The target is a DUF1579 domain-containing protein from Bacteroidota.

Target sequence: MKTMNSMRLGMMLAGMLLMTGLKPREVPFTPKRHTIPEAKRALATSIIGRWITQTTTVAKNGSPAKSIIGSDVYQWSPDGNFIVHTAYGIGDNGPFGAMEIIGYNPETGDFSSYNFNPDGTFNIDKLTISGNTWVWTGKEVRSTGTLSADRRTLTVKHEITSDGKHYEPHMNGLLTRGAEY

Starting nanobody, numbered sequentially along the chain: QVQLVESGGGLVQAGGSLRLSCAASGRTDSIKYMGWFRQAQGKEREFVATIRRSDGSTYYTNSVKGRFTISRDDATNTVYLQMNSLKPEDTAIYYCAASSSPLFFFLFDANAVRYWGQGTQVTVSS

The two are predicted to dock like this:
């Protein structure tokens, strides 16, 4: 039999389980679900929806601040275990898109943010949510979001670090809810 | 924590060439982009060219495309700007710039630059 192009086949290859040839082994399927505590789910749900985002650089070295407008959409996954975040905008080098997956980690009692960046890189941030405050902490960037009392505005400070201890202002975000349906 | 040192500036006739160098030292493992901005007398600092360390992708402002070439030497943490077919309007102080941020929206914005060099003067006489 001729080999299939692995890129065309893409998924669902039962390779290591094909000990007896090319047929996949039939196995009863019982998926494991992450159980997000009710209080944590309620906090995380506050970001769900469509946002219009203005991102503005912090002016420095005599250069004026510059802004771009983007779109951020947060949705629960169909199984309710993850938040799927898609981002779109137009930056200096053209249109960009990014994805974030937010999941609860029961071992830490906090969330993790899995980021797929426009340049093809990947990173994981710790995400803590306490009251109206959202903090993404990565290796080089810390982002602190404050949700307004009416839940229609999220103000974000993006800070950068070289040493993990000292942070400098870098950019600010203002997320405003888009039209609801 | 990162120092950038430029060299190679000078006076050149229109149509001539110069090559700028920028050596980075210190905690360079976090640098994502290295490149060049320039500032003409009485003007804002403007983007010229940059190179992404992860894959070598290059970006240029339109006025220098086809005339300027950015390149790198990762072993020495050095970037180069080869400037050909120089014009009087290329006269400026040229600054080496490095960004450590993964945020890509403002690649061409001076406010997104984390580290600057001291600058080197390029003067193109007609």
């Amino acid at each position: 039999m001729k080999t299939m192009n692995s890129m065309r086949l893409g998924m669902m290859l039962a390779g290591m389980l094909l000990m007896t040839g090319l047929k996949p082994r039939e196995v009863p399927f019982t998926p494991k679900r992450h159980t997000i505590p009710e209080a944590k789910r309620a906090l995380a749900t506050s970001i769900i929806g469509r946002w219009i985002t203005q991102t503005t650089t912090v002016a420095k070295n005599g250069s004026p601040a510059k802004s771009i407008i983007g779109s951020d959409v947060y949705q629960w996954s169909p199984d309710g275990n993850f938040i799927v975040h898609t981002a779109y905008g137009i930056g200096d080098n053209g249109p960009f898109g990014a994805m974030e997956i937010i999941g609860y980690n029961p071992e830490t009692g906090d969330f993790s943010s899995y980021n797929f960046n426009p340049d093809g890189t990947f990173n994981i941030d710790k995400l803590t949510i306490s009251g109206n405050t959202w903090v993404w902490t990565g290796k080089e960037v810390r982002s602190t979001g404050t949700l307004s009392a009416d839940r229609r505005t999220l103000t974000v400070k993006h800070e950068i670090t070289s040493d993990g201890k000292h942070y400098e202002p870098h950019m600010n975000g203002l997320l405003t809810r888009g039209a609801e349906y | 924590q990162v120092q950038l040192v430029e060299s190679g500036g000078g006076l050149v006739q229109a149509g001539g060439s110069l090559r700028l160098s920028c050596a980075a030292s210190g905690r360079t493992d976090s640098i994502k982009y290295m490149g060049w901005f320039r500032q003409a007398q009485g003007k804002e600092r403007e983007f010229v060219a940059t190179i992404r360390r992860s894959d070598g992708s290059t970006y240029y402002t339109n006025s220098v495309k086809g005339r300027f070439t950015i390149s790198r030497d990762d072993a020495t943490n050095t970037v180069y700007l080869q400037m050909n077919s120089l014009k009087p309007e290329d006269t400026a102080i040229y600054y080496c710039a490095a960004s450590s941020s993964p945020l890509f929206f403002f690649l061409f914005d001076a406010n997104a630059v984390r580290y600057w060099g001291q600058g080197t003067q390029v003067t193109v006489s007609s």

All structures and binding effects here are computational predictions, with no experimental measurement behind them.

Round 1 makes two replacements in the binder's CDR3, F104T and F108I. F104 rests against target P118 and D119, while F108 lies on target D92 and N93, its backbone hydrogen-bonded to D92. The variant's predicted engagement with the target fades. No reliable pose emerges; the loss of two aromatic surfaces may matter, but their effects cannot be separated. The starting design remains the baseline.

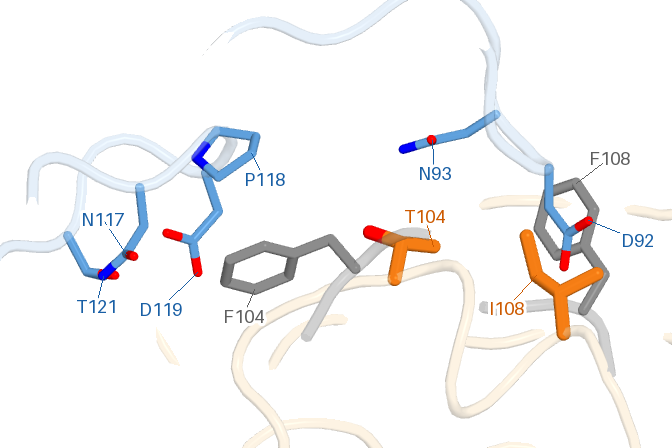
F104T and F108I overlaid on the earlier pose near target D92, N93, P118 and D119, with old side chains gray, new ones orange and target residues blue. In every panel, a dashed line is a polar contact in that particular model; some don't hold up in repeat predictions, and the text doesn't count them.

Round 2 tries F104Y alone, adding a hydroxyl to the ring beside target P118 and D119. With this replacement, the modelled complex is tighter. Y104 keeps only the P118 contact, binder L103 gains target H170, and binder N111 leaves target T57. Aromatic rings pack well on proline, though the contacts do not explain the hydroxyl's advantage. F104Y enters the baseline.

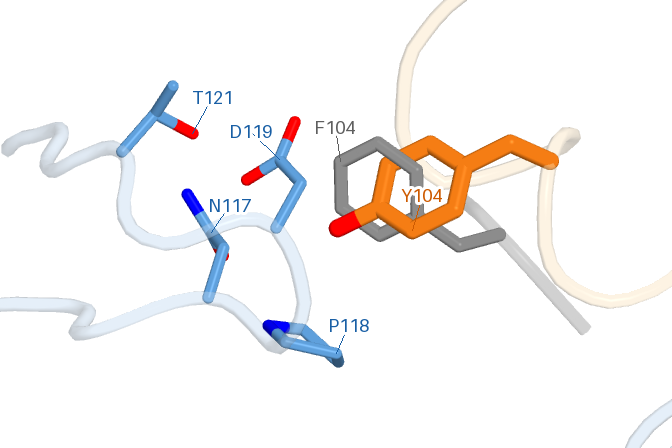
F104Y beside target N117, P118, D119 and T121.

Round 3 combines R53V in CDR2 with D109N in CDR3. R53 has no lasting target contact, whereas D109 hydrogen-bonds to target T57 and lies against T57 and K66. The nanobody becomes a much weaker binder in the prediction, with no dependable placement. Removing a negative charge beside the target's lysine is a plausible cause.

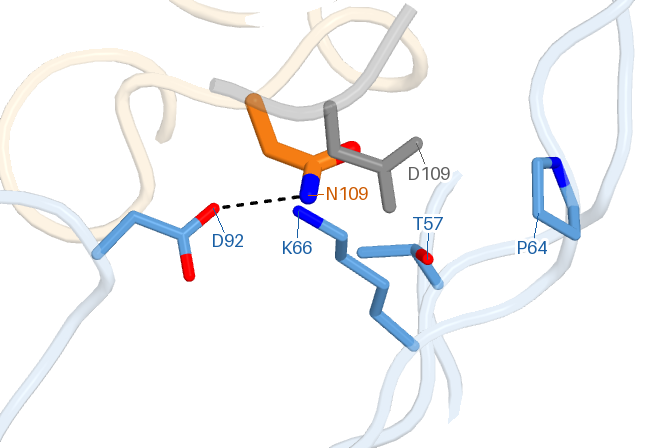
D109N near target T57, K66 and D92.

Round 4 pairs S54E in CDR2 with F106Q in CDR3. S54 makes no consistent contact, but F106 nestles among target T55, T57, K66, S67, I68 and M171. The computed consequence for complex formation is a large loss. The pose is unresolved, perhaps because a flexible amide cannot reproduce the ring's broad packing.

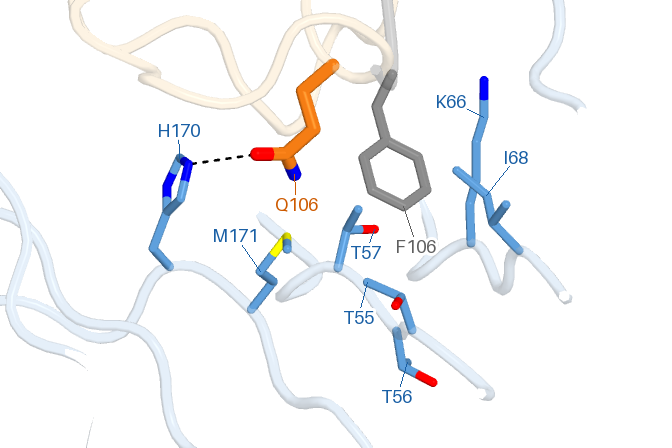
F106Q among target T55, T57, K66, I68 and M171.

Round 5 introduces Y104K and R114K in CDR3. Y104 touches target P118; R114 forms a salt bridge with target E140, leans on I160 and hydrogen-bonds to the T161 backbone. Predicted engagement falls sharply, leaving no credible pose. Lysine preserves the charge at 114 but adds one at 104, and either change could be responsible.

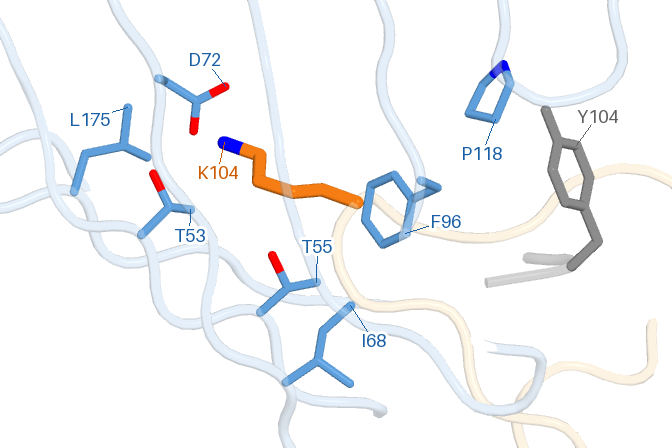
Y104K overlaid on the earlier pose, with target I68, D72, F96 and P118.

Round 6 tests R53D with L107Y in CDR3. R53 has no regular partner, while L107 touches target N93 and hydrogen-bonds through its backbone to target D92. When both are introduced, the modelled complex is far weaker and its arrangement uncertain. Tyrosine's bulk may disturb the loop, although the charge reversal could also contribute.

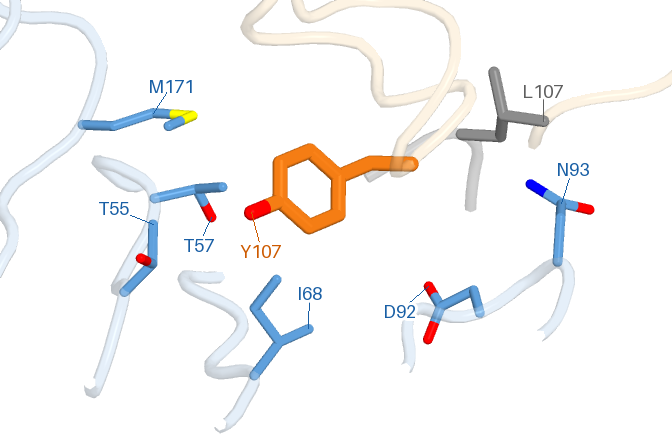
L107Y near target I68, D92, N93 and M171.

Round 7 applies Y104R and L107V, replacing the ring on target P118 and the leucine beside target D92 and N93. The nanobody is predicted to become a much weaker binder, and cannot be placed reliably. A positive charge at 104 may again be unwelcome, or valine's branching near the backbone may alter the loop.

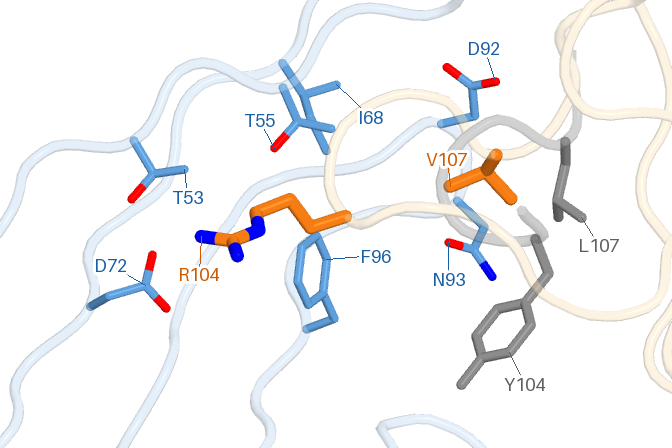
Y104R and L107V overlaid on the earlier pose, with target I68, D72, D92 and N93.

Round 8 makes the single replacement Y33E in CDR1, where the tyrosine only grazes target N93. The computed result is a large loss of binding, with no convincing pose. So slight a contact does not explain this; Y33 may support the binder's own loops.

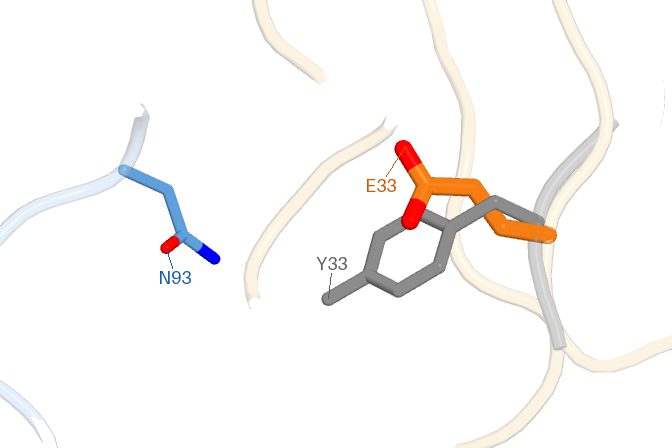
Y33E beside target N93.

Round 9 brings together F106R and R114Q. F106 occupies the patch around target T55, I68 and M171, and R114 contacts target E140, I160 and T161. Predicted engagement intensifies, and the pose shifts. R106 meets target F96, while Q114 gives up the salt bridge, retains I160 and T161, and hydrogen-bonds to target S162. Binder R52 and S54 reach target D119, although binder F105 loses its backbone bond to target D92. The gain may reflect this wider rearrangement, and both replacements join the baseline.

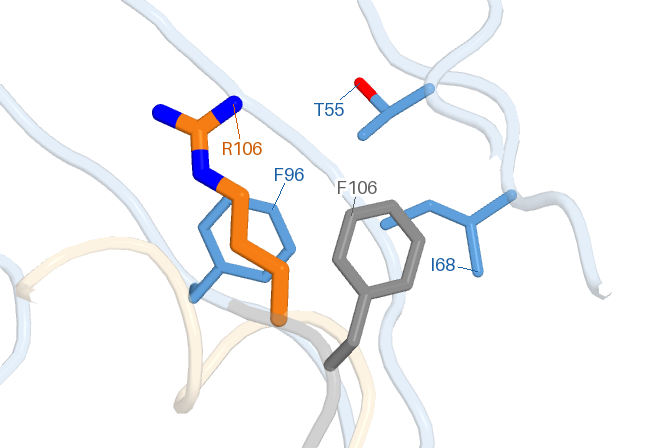
F106R with target T55, I68 and F96, the old binder overlaid on the new pose.

Round 10 combines L107Y and D109A. L107 now lies against target T57, K66 and I68, and D109 still hydrogen-bonds to T57 beside K66. With these replacements, the predicted complex is far weaker and has no well-defined geometry. Alanine cannot make the side-chain bond, and tyrosine may crowd the leucine's site.

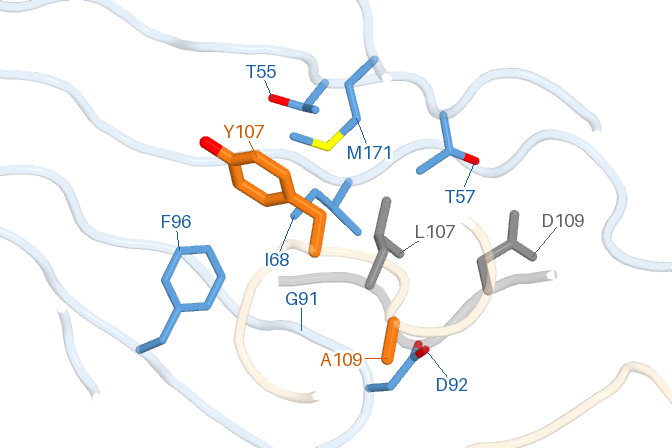
L107Y and D109A near target T57, I68, D92 and M171.

Round 11 tries F108Y and D109Q. F108 touches target N93 and bonds through its backbone to target D92; D109 sits at target T57 and K66. The nanobody becomes a far weaker binder by prediction, without a trustworthy pose. Glutamine's extra length and missing charge may spoil the fit, though the added hydroxyl at 108 is also a candidate.

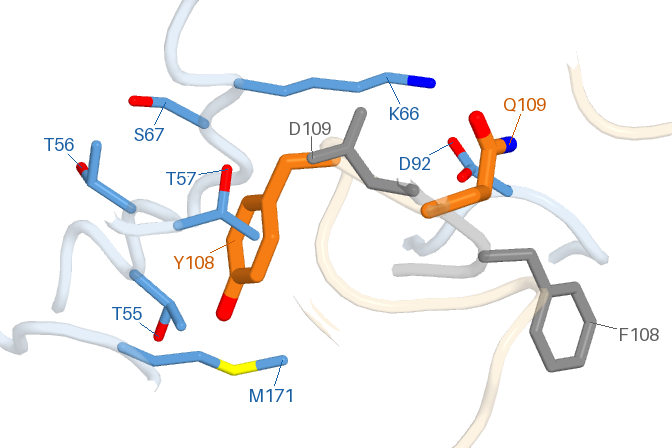
F108Y and D109Q overlaid on the earlier pose near target T57, K66 and D92.

Round 12 makes L103A alone, shortening a CDR3 leucine that rests on target H158 and M171. The predicted effect on complex formation is a heavy loss, and no clear pose remains. A methyl group probably cannot reach the surface that leucine covers.

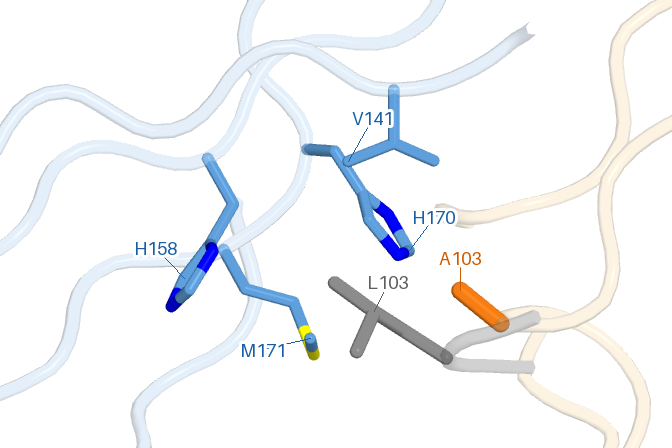
L103A near target V141, H158, H170 and M171.

Round 13 pairs K32R in CDR1 with Y104T. K32 has no persistent contact, and Y104 now merely brushes target M171. Modelled engagement strengthens. R32 forms a salt bridge with target D119 and a hydrogen bond to T121, while T104 only skims target H170 and M171. Binder R106 also gains a backbone bond to target D92. The arginine's new partners plausibly help, and the ring at 104 seems dispensable in this pose. Both replacements are carried forward.

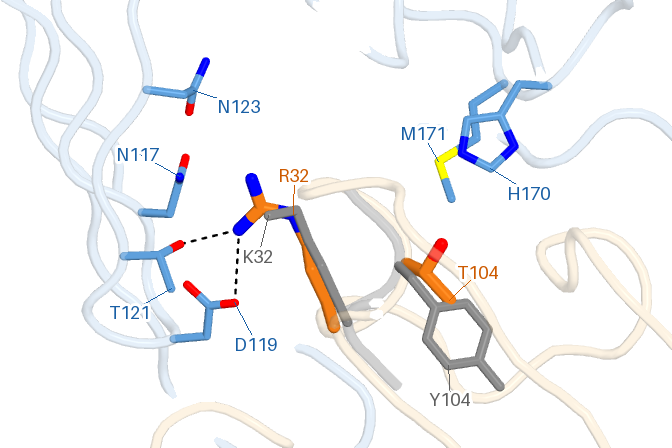
K32R and Y104T with target D119, T121, H170 and M171.

Round 14 introduces S54W and L107I. S54 hydrogen-bonds to the backbone of target D119, and L107 packs against target T57, K66, I68 and M171. The computed complex is much weaker, with no settled arrangement. Tryptophan removes serine's hydroxyl and adds bulk, while isoleucine moves the branch point; either could spoil a close fit.

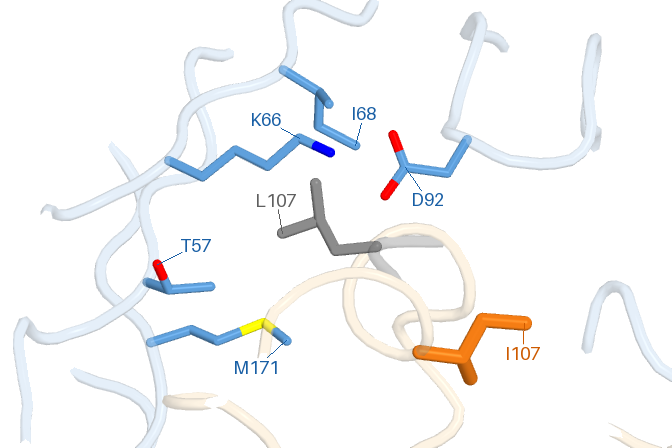
L107I overlaid on the earlier pose among target T57, K66, I68 and M171.

Round 15 tests R52N in CDR2 with L107N. R52 lies against target D119, and L107 covers the patch around target I68 and M171. The nanobody is expected to become a far weaker binder, and its position is unresolved. The pair removes both a positive charge near an aspartate and a nonpolar contact, either of which may matter.

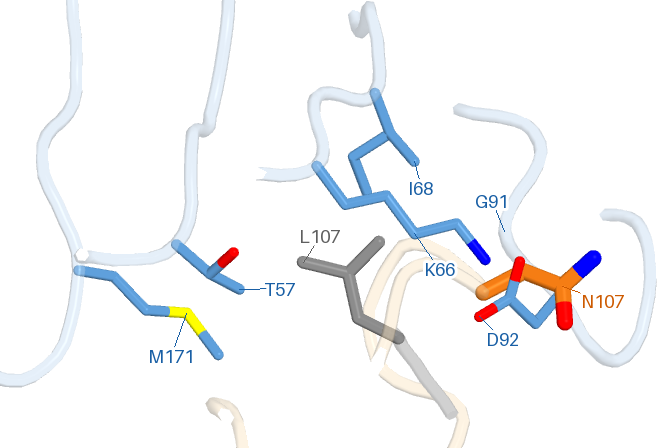
L107N overlaid on the earlier pose among target T57, K66, I68 and M171.

Round 16 applies R106F and F108L. R106 touches target I68 and F96, F108 touches target D92 and N93, and both have backbone bonds to D92. The predicted consequence is a large gain in binding. F106 reclaims target T55, T57, K66, S67, I68 and M171 and touches D92, as binder L107 withdraws from K66, I68 and M171. L108 keeps the D92 bond, and binder F105 recovers its own. The ring probably fills this patch especially well, though leucine's share is unknown. This variant becomes the baseline.

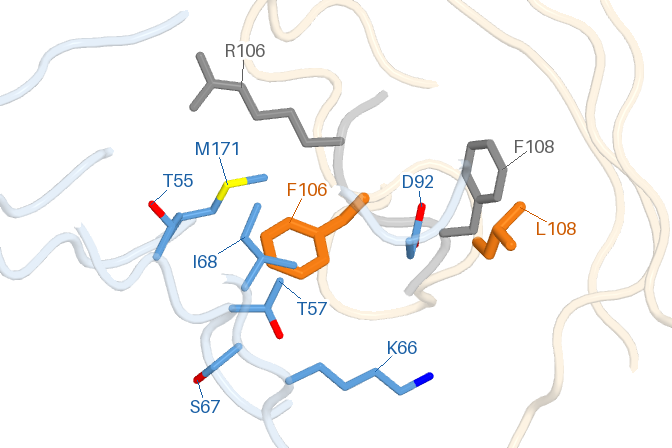
R106F and F108L with target T55, T57, K66, I68, D92 and M171.

Round 17 combines L103M and D109N. L103 contacts target H158 and M171; D109 lies on target T57 and K66, hydrogen-bonding to T57 and, by its backbone, to D92. Predicted engagement fades markedly. M103 keeps only M171, and N109 keeps only K66. Even these conservative replacements shed contacts, suggesting that exact shape and charge matter here.

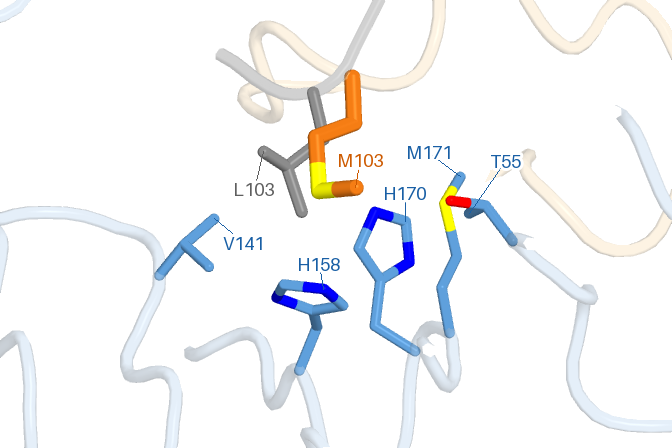
L103M near target V141, H158, H170 and M171.

Round 18 makes F106Q alone, removing the ring from the patch around target T55, I68 and M171. The modelled complex is far weaker. Q106 hardly reaches target N93, and binder F105 and L107 lose their backbone bonds to target D92. The ring thus appears to hold its neighbours in place as well as making its own contacts.

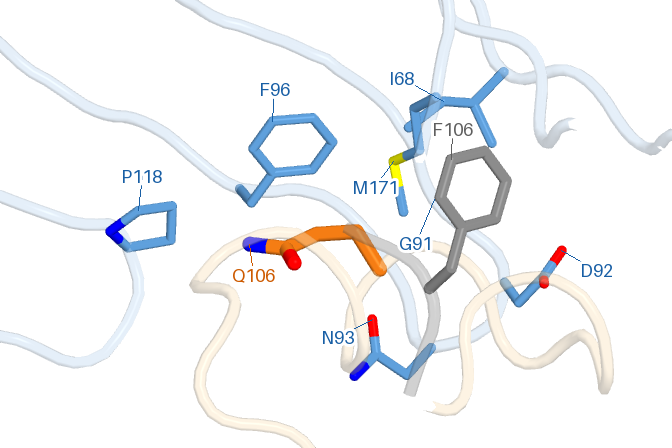
F106Q with target I68, D92, N93, F96 and M171.

The best design comes from round 16 and differs from the start by K32R, F104T, F108L and R114Q. It is predicted to bind far better, with a confidently modelled interface.

Its sequence is: QVQLVESGGGLVQAGGSLRLSCAASGRTDSIRYMGWFRQAQGKEREFVATIRRSDGSTYYTNSVKGRFTISRDDATNTVYLQMNSLKPEDTAIYYCAASSSPLTFFLLDANAVQYWGQGTQVTVSS

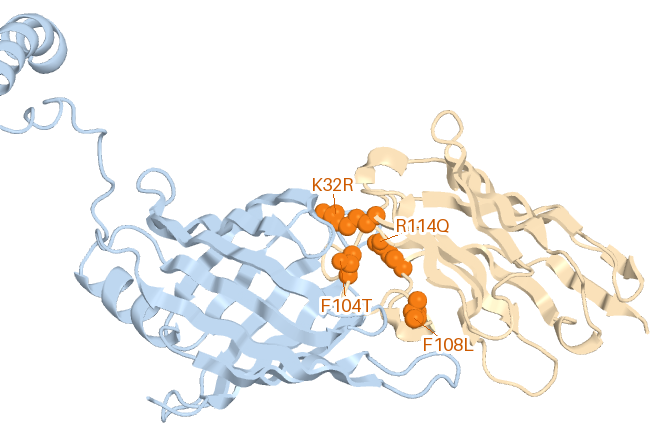
The whole final complex, with the target pale blue, the binder pale orange and side chains that differ from the start as orange spheres.

The predictions favor a binder that grips this target mainly through CDR3. Phenylalanine at 106 fills the patch around target T55, I68 and M171; arginine is accommodated in a shifted pose, but glutamine fares poorly. Leucine at 103 covers target H158 and M171, and the backbones of binder 105 and 107 to 109 hydrogen-bond to target D92. Aspartate at 109 suits target T57 and K66, and leucine is favored at 107, although every replacement at these two positions came with another change. Binder F105 on target I68, F96 and P118, and binder N111 on the target backbone at K60, S63 and P64, extend the interface but were never varied.

Around this core, the best model accommodates arginine at 32, threonine at 104, leucine at 108 and glutamine at 114, none tested alone. The predictions argue against shrinking L103 to alanine or replacing Y33 with glutamate and, less certainly, against a positive charge at 104, a neutral residue at 109, or anything but leucine at 107.